Designing a minibinder against an ArsR family regulator

A tryptophan sits on one strand of our target, its broad ring wedged against two helices of the starting binder. The target is an ArsR family transcriptional regulator from Actinomycetes, possibly a single domain of it, and the binder is a 90-residue miniprotein. However believable they look, all the structures and binding effects here are computed, and none is measured.

The target: MTAATPFGPREFQLVLLRRMADHQPDLVEDARRELSATLAEMREANRRWQAMVRAPRGRGSLRRYRSVLGEPETSLRRTVGDLECDALLWPVPLWPELRFEVMAGPGGAVWNEWLVRAPGAPAPALRTLGDLRPWSCTVDEVARAFAPARPMEGSAPTRWALAITAPATAQDSARATAQDSGPAASQGSATAAAPAAGEPRIAEFTWGLFQRLLPR

The starting binder: MSRRRRRREDDEEALRRLEELRAELLAIQEAKERGSMSPEQIERKLSRALRSFTAIMERYDDDDDEDDEVKHKARFVKFMLFFLHHHHHH

Predicted structure:
């Protein structure tokens, strides 16, 4: 019996990419090549990950992530309501500005398993639908930029969705601001597509990373 | 045989409780959007909801099967709790 092939951060990045291929096949291909991985290696990493997820010995996801990713780079105390949780963050070389976060509450319940902005890294400026580019932003960033946002049940365990309303263009964004400031600022403009409150959309995320917009 | 029946009954109880919690969180979100609930009331209700979620999952036999229906529902409830906590604070 040959020894098991190690499963580590490179293989986990292939796991993250696999669930994004349905929405962003070209970006996934570019990222796979950046990891110097063949399609066969990507399929094998996903097969091994699924086997680990289904192993009968698991006491939840946290131990699994430590065994795969090693010790976290950062450990932060976070409060959710009245409860304290520990957020564990690992670097992800494909996205140097992001971290993979696993957040655990009391009793070891795993809370989050997704990509977030690295502490101290600049967040993208999100003003319009056009600013929502694949892989450029996270769930929290979209929700803050286009409040109010409503969480929606995703189609799979690593997929999330938000119902949002956002301006389609910079002109629509400026008109919305002028409307809040008073009507006089917007009346002399050739912006006859007034007074759009914004366009409804569903933002879809895989592992917390933005993938695409759908109609609402 | 009785263990399998008890496990199925435990799953059904967990699913019922998770759906009740999902409905409660949706109601909190609607009240927040209407402005009919103060930030302090929202915080209190979210904290209670989080504790209820933790209690449900503590009693639930942790099975690593990704197709587990309880785990699917729990993931969405977690998302709602995270979302409401992060987007009702100043």

Each candidate carries mutations in the binder and is compared with the incumbent, the best design so far.

We begin with His86Glu in the third helix, where the histidine only grazes the target's Arg144. The candidate is superior by the score and becomes the incumbent. The glutamate forms salt bridges with the target's Arg78 and Arg144, so complementary charge is the likely reason.

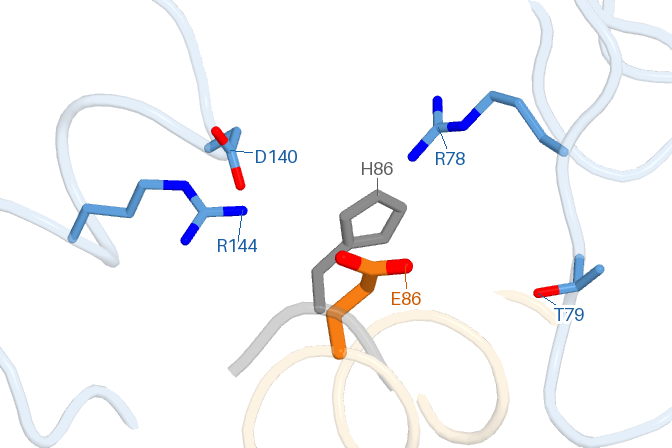
His86Glu near the target's Arg78 and Arg144, with the old side chain gray, the new one orange and target residues blue. These views use one predicted model apiece and draw its polar contacts as dashes; a bond that most other predictions lack is treated as absent in the text.

Next come Lys78Arg and Phe83Asp. The lysine hydrogen-bonds to the backbone of the target's Val110 and lies against Trp111, the tryptophan we opened with. The phenylalanine rests on the target's Ala143, Ala149, Pro151 and Leu162. By the score, this pair is far inferior. No reliable bound arrangement emerges. Burying a charge in that nonpolar patch is a plausible cause, though the arginine may contribute.

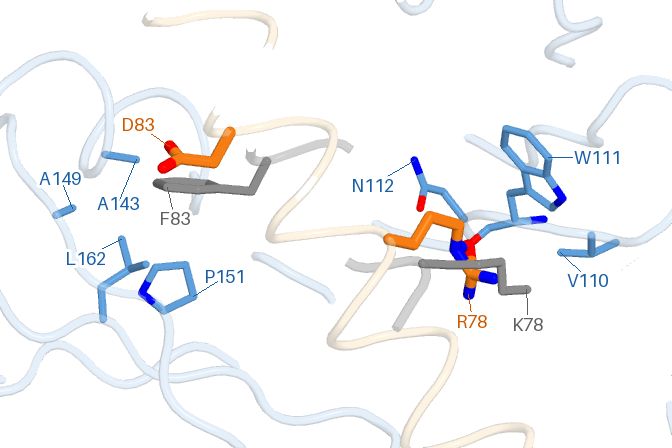
Lys78Arg and Phe83Asp, with the target's Val110, Trp111, Pro151 and Leu162.

Asp62Asn alters a loop residue with no lasting target contact. The score is essentially unchanged, and the incumbent stays. The asparagine finds no partner either.

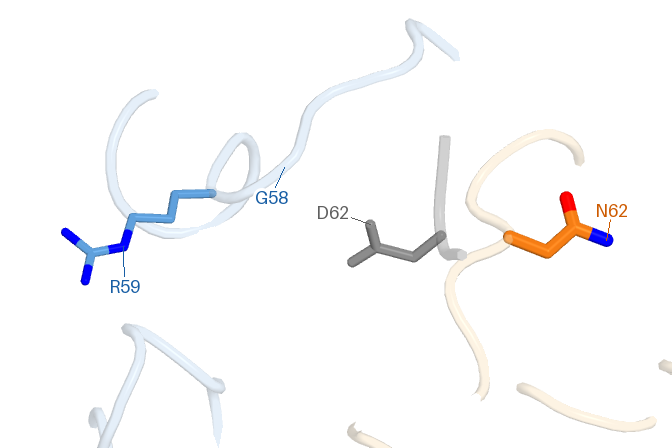
Asp62Asn, with the target's Gly58 and Arg59.

Now take Ser47Asn, at a second-helix position with no stable contact, and His85Phe, where the histidine lies against the target's Val80 and Gly81. This candidate proves superior by the score, and both mutations carry forward. Asn47 hydrogen-bonds to the backbone of the target's Asp82, while Phe85 covers the same residues with a less polar ring. Either could help. The binder's His72 also gains a hydrogen bond to the target's Glu153, although Glu86 loses its bridge to the target's Arg78.

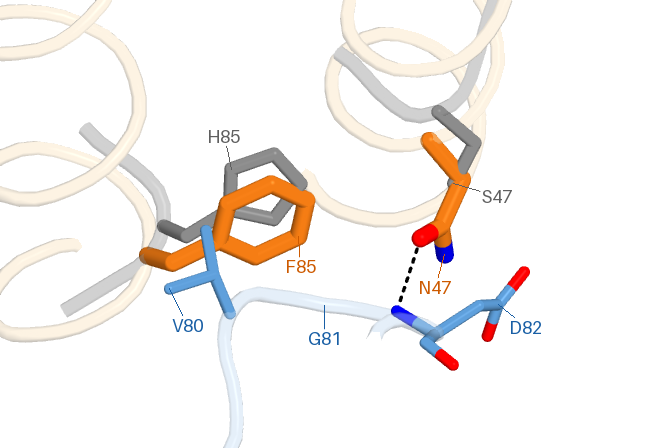
His85Phe and Ser47Asn, with the target's Val80, Gly81 and Asp82.

Lys73Glu replaces a lysine salt-bridged to the target's Glu153, and Phe83Asn revisits the phenylalanine on the nonpolar patch. The result is inferior by the score. Glu73 now faces a like charge, and Asn83 hydrogen-bonds to the target's Ala149 backbone but loses Ala143 and Leu162. Repulsion and lost packing may both matter.

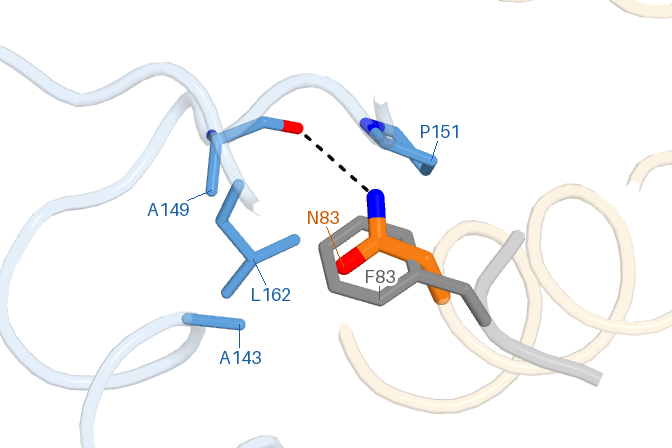
Phe83Asn, with the target's Ala143, Ala149, Pro151 and Leu162.

Consider Glu30Asp and Phe82Leu. The first-helix glutamate skims the target's Arg150, and the phenylalanine touches the target's Met103, Asn112 and Trp114. The score is about level. Asp30 bridges to Arg150 and Leu82 shifts to the target's Val80 and Trp111, so gains and losses may cancel.

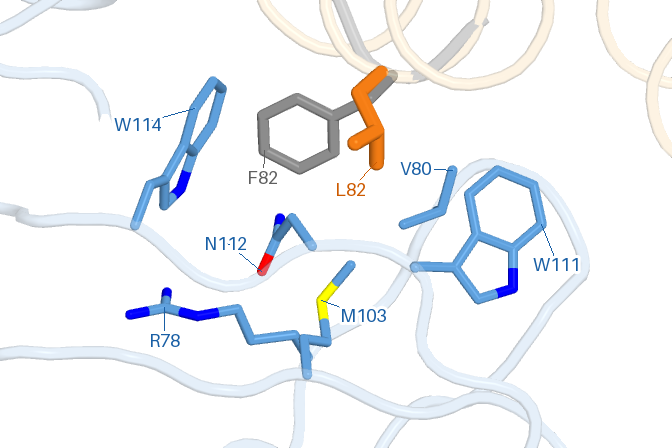
Phe82Leu, with the target's Val80, Met103, Trp111 and Trp114.

Arg22Glu changes a residue just brushing the target's Glu153, and Asp65Phe a loop residue without a regular partner. The candidate ties with the incumbent. Phe65 stays unengaged, while Glu22 puts a like charge near Glu153 and the His72 hydrogen bond disappears. The contacts do not explain why this costs so little.

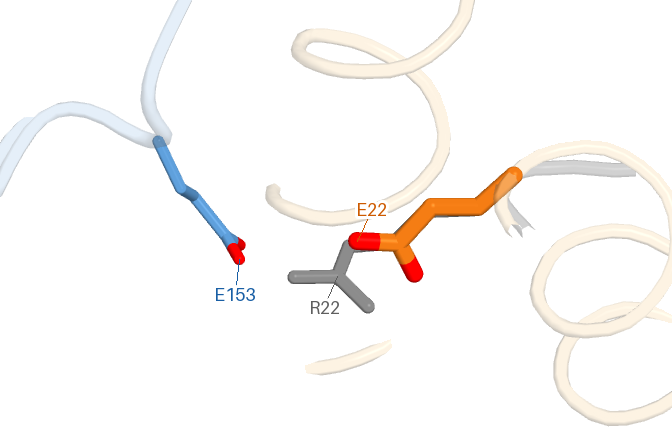
Arg22Glu beside the target's Glu153.

With Lys71His, we change a third-helix residue that has no persistent contact. The score hardly moves. The histidine is equally unengaged, and salt bridges appearing elsewhere bring no clear benefit.

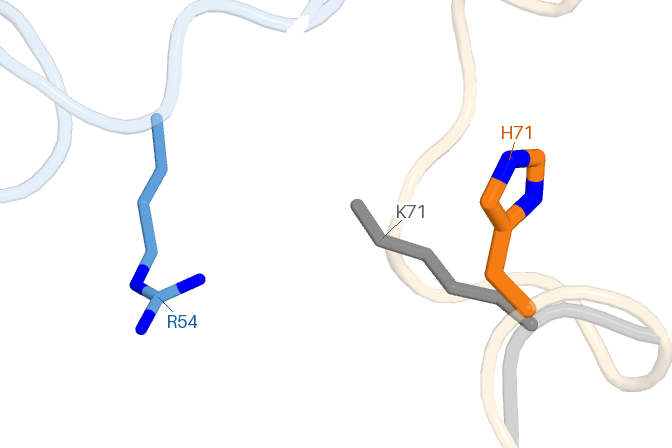
Lys71His, with the target's Arg54.

The next candidate combines Arg51Asn, Asp67Asn and Phe79Glu. Arg51 bridges to the target's Asp82, Asp67 is free, and Phe79 nestles among the target's Trp114, Val139, Pro151 and Trp160. By the score, it is a draw. Neither asparagine engages, and Glu79 keeps only Trp160. The binder's Phe83 now reaches that tryptophan too, and Glu86 regains the target's Arg78. These may compensate, but the tolerance is surprising.

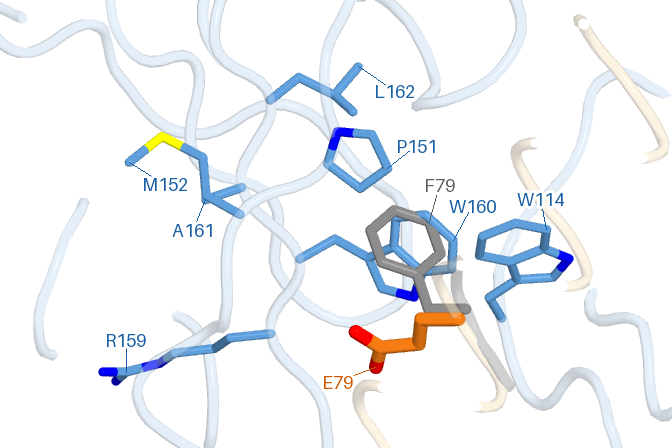
Phe79Glu, with the target's Trp114, Pro151 and Trp160.

Then we have Leu50Phe, Lys73Ile and Phe76Leu. Leu50 touches the target's Val80, Leu83 and Trp111, Lys73 pairs with its Glu153, and Phe76 lies along its Pro151, Met152 and Glu153. The score marks this candidate as inferior. Phe50 loses Val80, Leu76 loses Pro151, and Ile73 cannot form the salt bridge. Any of these losses could be responsible.

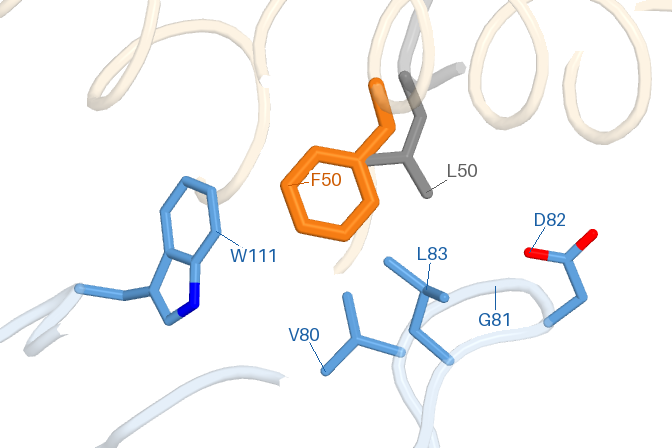
Leu50Phe, with the target's Val80, Leu83 and Trp111.

Phe53Leu changes a ring resting on the target's Trp111, and Lys73Glu again replaces the partner of the target's Glu153. The combination is inferior by the score. Leu53 still touches Trp111, while Glu73 meets a like charge. Every candidate that gives up Lys73 has fallen behind, which suggests its salt bridge matters, although it is never changed alone.

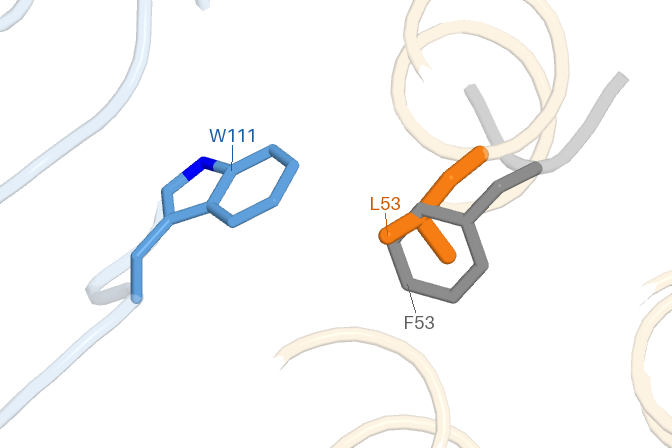
Phe53Leu against the target's Trp111.

Now come Arg75Lys, Lys78Tyr and Phe83Ile. Arg75 leans on the target's Pro157, Lys78 contacts its Val110 backbone and Trp111, and Phe83 covers the nonpolar patch. Superior by the score, this candidate takes over with all three mutations. Lys75 bridges to the target's Glu113, hydrogen-bonds to the Trp111 backbone and touches Pro157 and Trp160. Tyr78 spreads across the target's Met103, Trp111 and Asn112. Ile83 keeps Pro151 and Leu162 and, unlike aspartate or asparagine, is nonpolar. The chemistry looks well matched, but we cannot divide the credit.

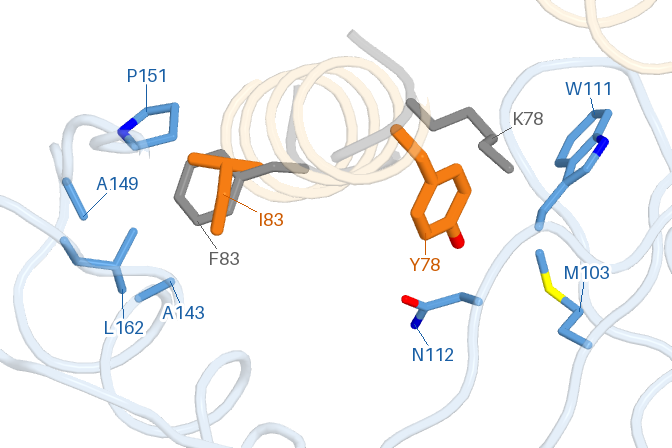
Phe83Ile and Lys78Tyr, with the target's Met103, Trp111, Pro151 and Leu162.

His90Gln changes the binder's terminal residue, which lies against the target's Arg144. The score stays about the same. Glutamine keeps that contact and adds a backbone hydrogen bond, perhaps worth little at a flexible chain end.

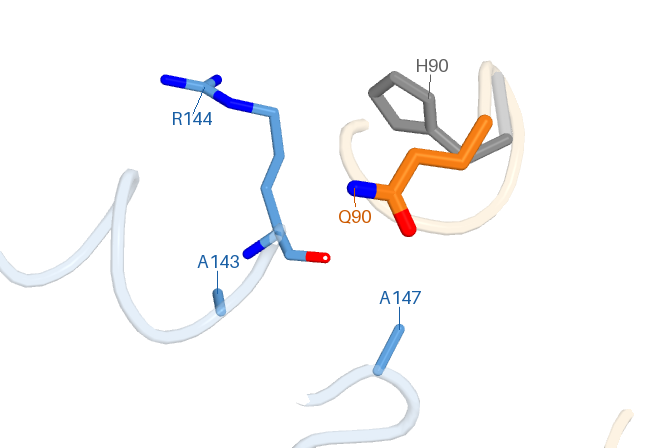
His90Gln, with the target's Ala143, Arg144 and Ala147.

Ile56Ala, Met57Ala and His87Asn arrive together. Ile56 has no regular contact, Met57 touches the target's Trp111, and His87 lies on its Ala143, Ala147 and Pro148, hydrogen-bonding to the Ala149 backbone. The score cannot separate this candidate from the incumbent. Ala56 stays free, Ala57 barely reaches the target, and Asn87 retains Pro148 and the hydrogen bond. New contacts from the binder's Glu58 may offset the lost packing.

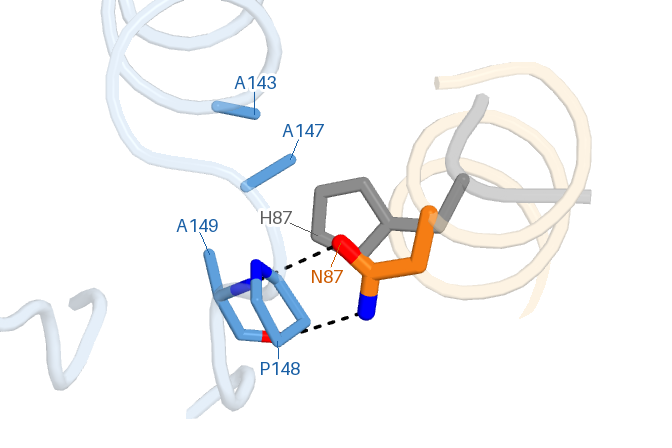
His87Asn, with the target's Ala143, Ala147, Pro148 and Ala149.

Asp63Glu lengthens a loop residue that grazes the target's Arg54. Little changes in the score. The glutamate only skims the target's Ala55, Pro56 and Arg57, trading one marginal position for another.

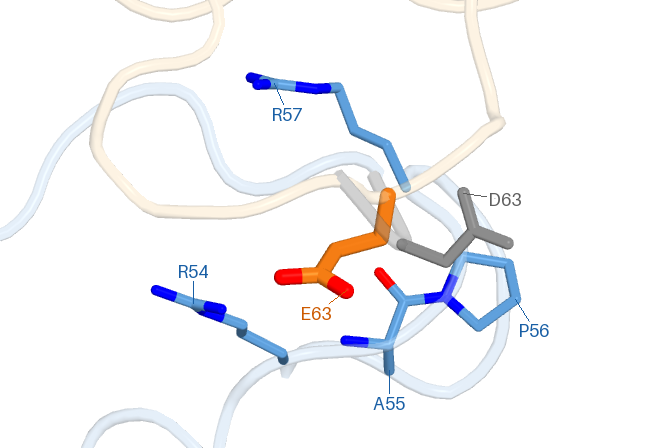
Asp63Glu, with the target's Arg54 through Arg57.

Take Asp62Asn, Lys71Ala and Tyr78Phe. In this incumbent, Asp62 touches the target's Gly58, Lys71 is free, and Tyr78 covers the target's Met103, Trp111 and Asn112. They come out even by the score. Asn62 hydrogen-bonds to the target's Val110 backbone, and Ala71 stays free. Phe78 keeps the tyrosine's contacts and adds the target's Val80, suggesting the hydroxyl is dispensable.

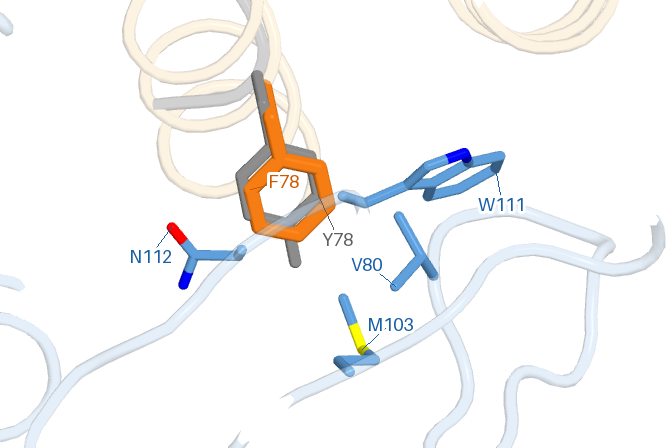
Tyr78Phe, with the target's Val80, Met103, Trp111 and Asn112.

Ile42Thr, Asp63Glu and Glu66Leu replace, respectively, an unengaged residue, one grazing the target's Arg54, and one bridged to its Arg19. The score is much as before. Thr42 and Leu66 have no partners, and Glu63 brushes the target's Gly58. The binder's Asp68 picks up Arg54, so the acidic loop seems able to swap one salt bridge for another.

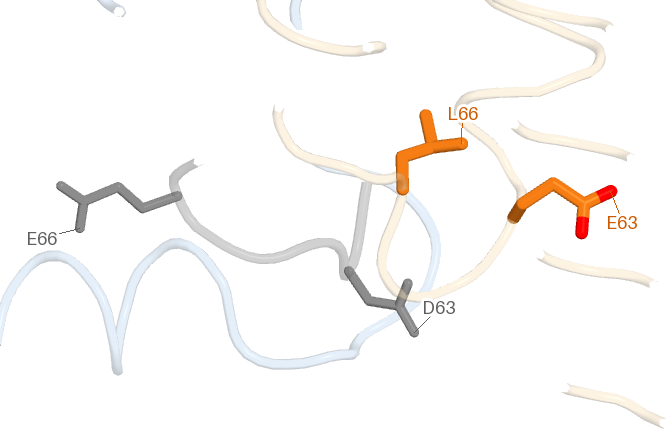
Asp63Glu and Glu66Leu, with the old binder laid onto the new pose and no target residue near enough to draw.

Phe53Val, Lys75Arg and Tyr78Phe all change residues touching the target's Trp111, with Lys75 also bridging to its Glu113. By the score, this is a tie. Val53 loses contact, Arg75 keeps only the salt bridge, and Phe78 preserves the aromatic packing. Those retained interactions may be enough.

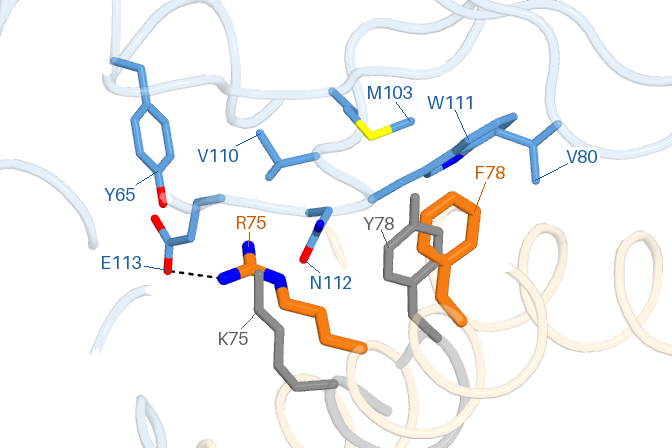
Tyr78Phe and Lys75Arg, with the target's Met103, Trp111 and Glu113.

The overall best design therefore carries Ser47Asn, Arg75Lys, Lys78Tyr, Phe83Ile, His85Phe and His86Glu. It is far superior to the start by the score, and its interface is predicted with confidence.

Its sequence: MSRRRRRREDDEEALRRLEELRAELLAIQEAKERGSMSPEQIERKLNRALRSFTAIMERYDDDDDEDDEVKHKAKFVYFMLFILFEHHHH

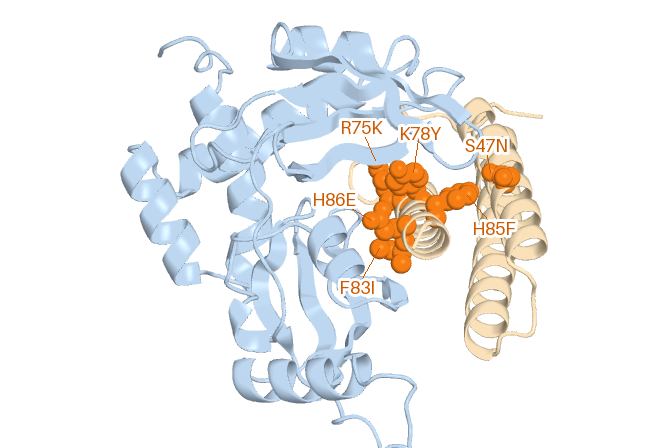
The final complex, with the target pale blue, the binder pale orange and side chains that differ from the start as orange spheres.

So what does this target want? The predictions favor a third helix that lays nonpolar side chains along the target's strands. That means an aromatic ring at binder position 78, against the target's Met103 and Trp111, and a hydrophobic residue at 83, against its Pro151 and Leu162. The binder's Phe76, Phe79 and Phe82 extend this surface, though candidates replacing either of the latter two hold level. From the second helix, Leu50 covers the target's Val80, Leu83 and Trp111. Nearby, the favored design pairs Asn47, bonded to the target's Asp82 backbone, with Phe85 on its Gly81.

Around that packing, the predictions favor matched charges: lysine at binder position 73 for the target's Glu153, a positive residue at 75 for its Glu113, and glutamate at 86 for its Arg144, the only improvement traced to a single mutation. They argue against losing the positive charge at 73 or putting a polar side chain at 83, though both lessons come from combined mutations. Changes to the acidic loop and the terminal residue make little difference to predicted binding.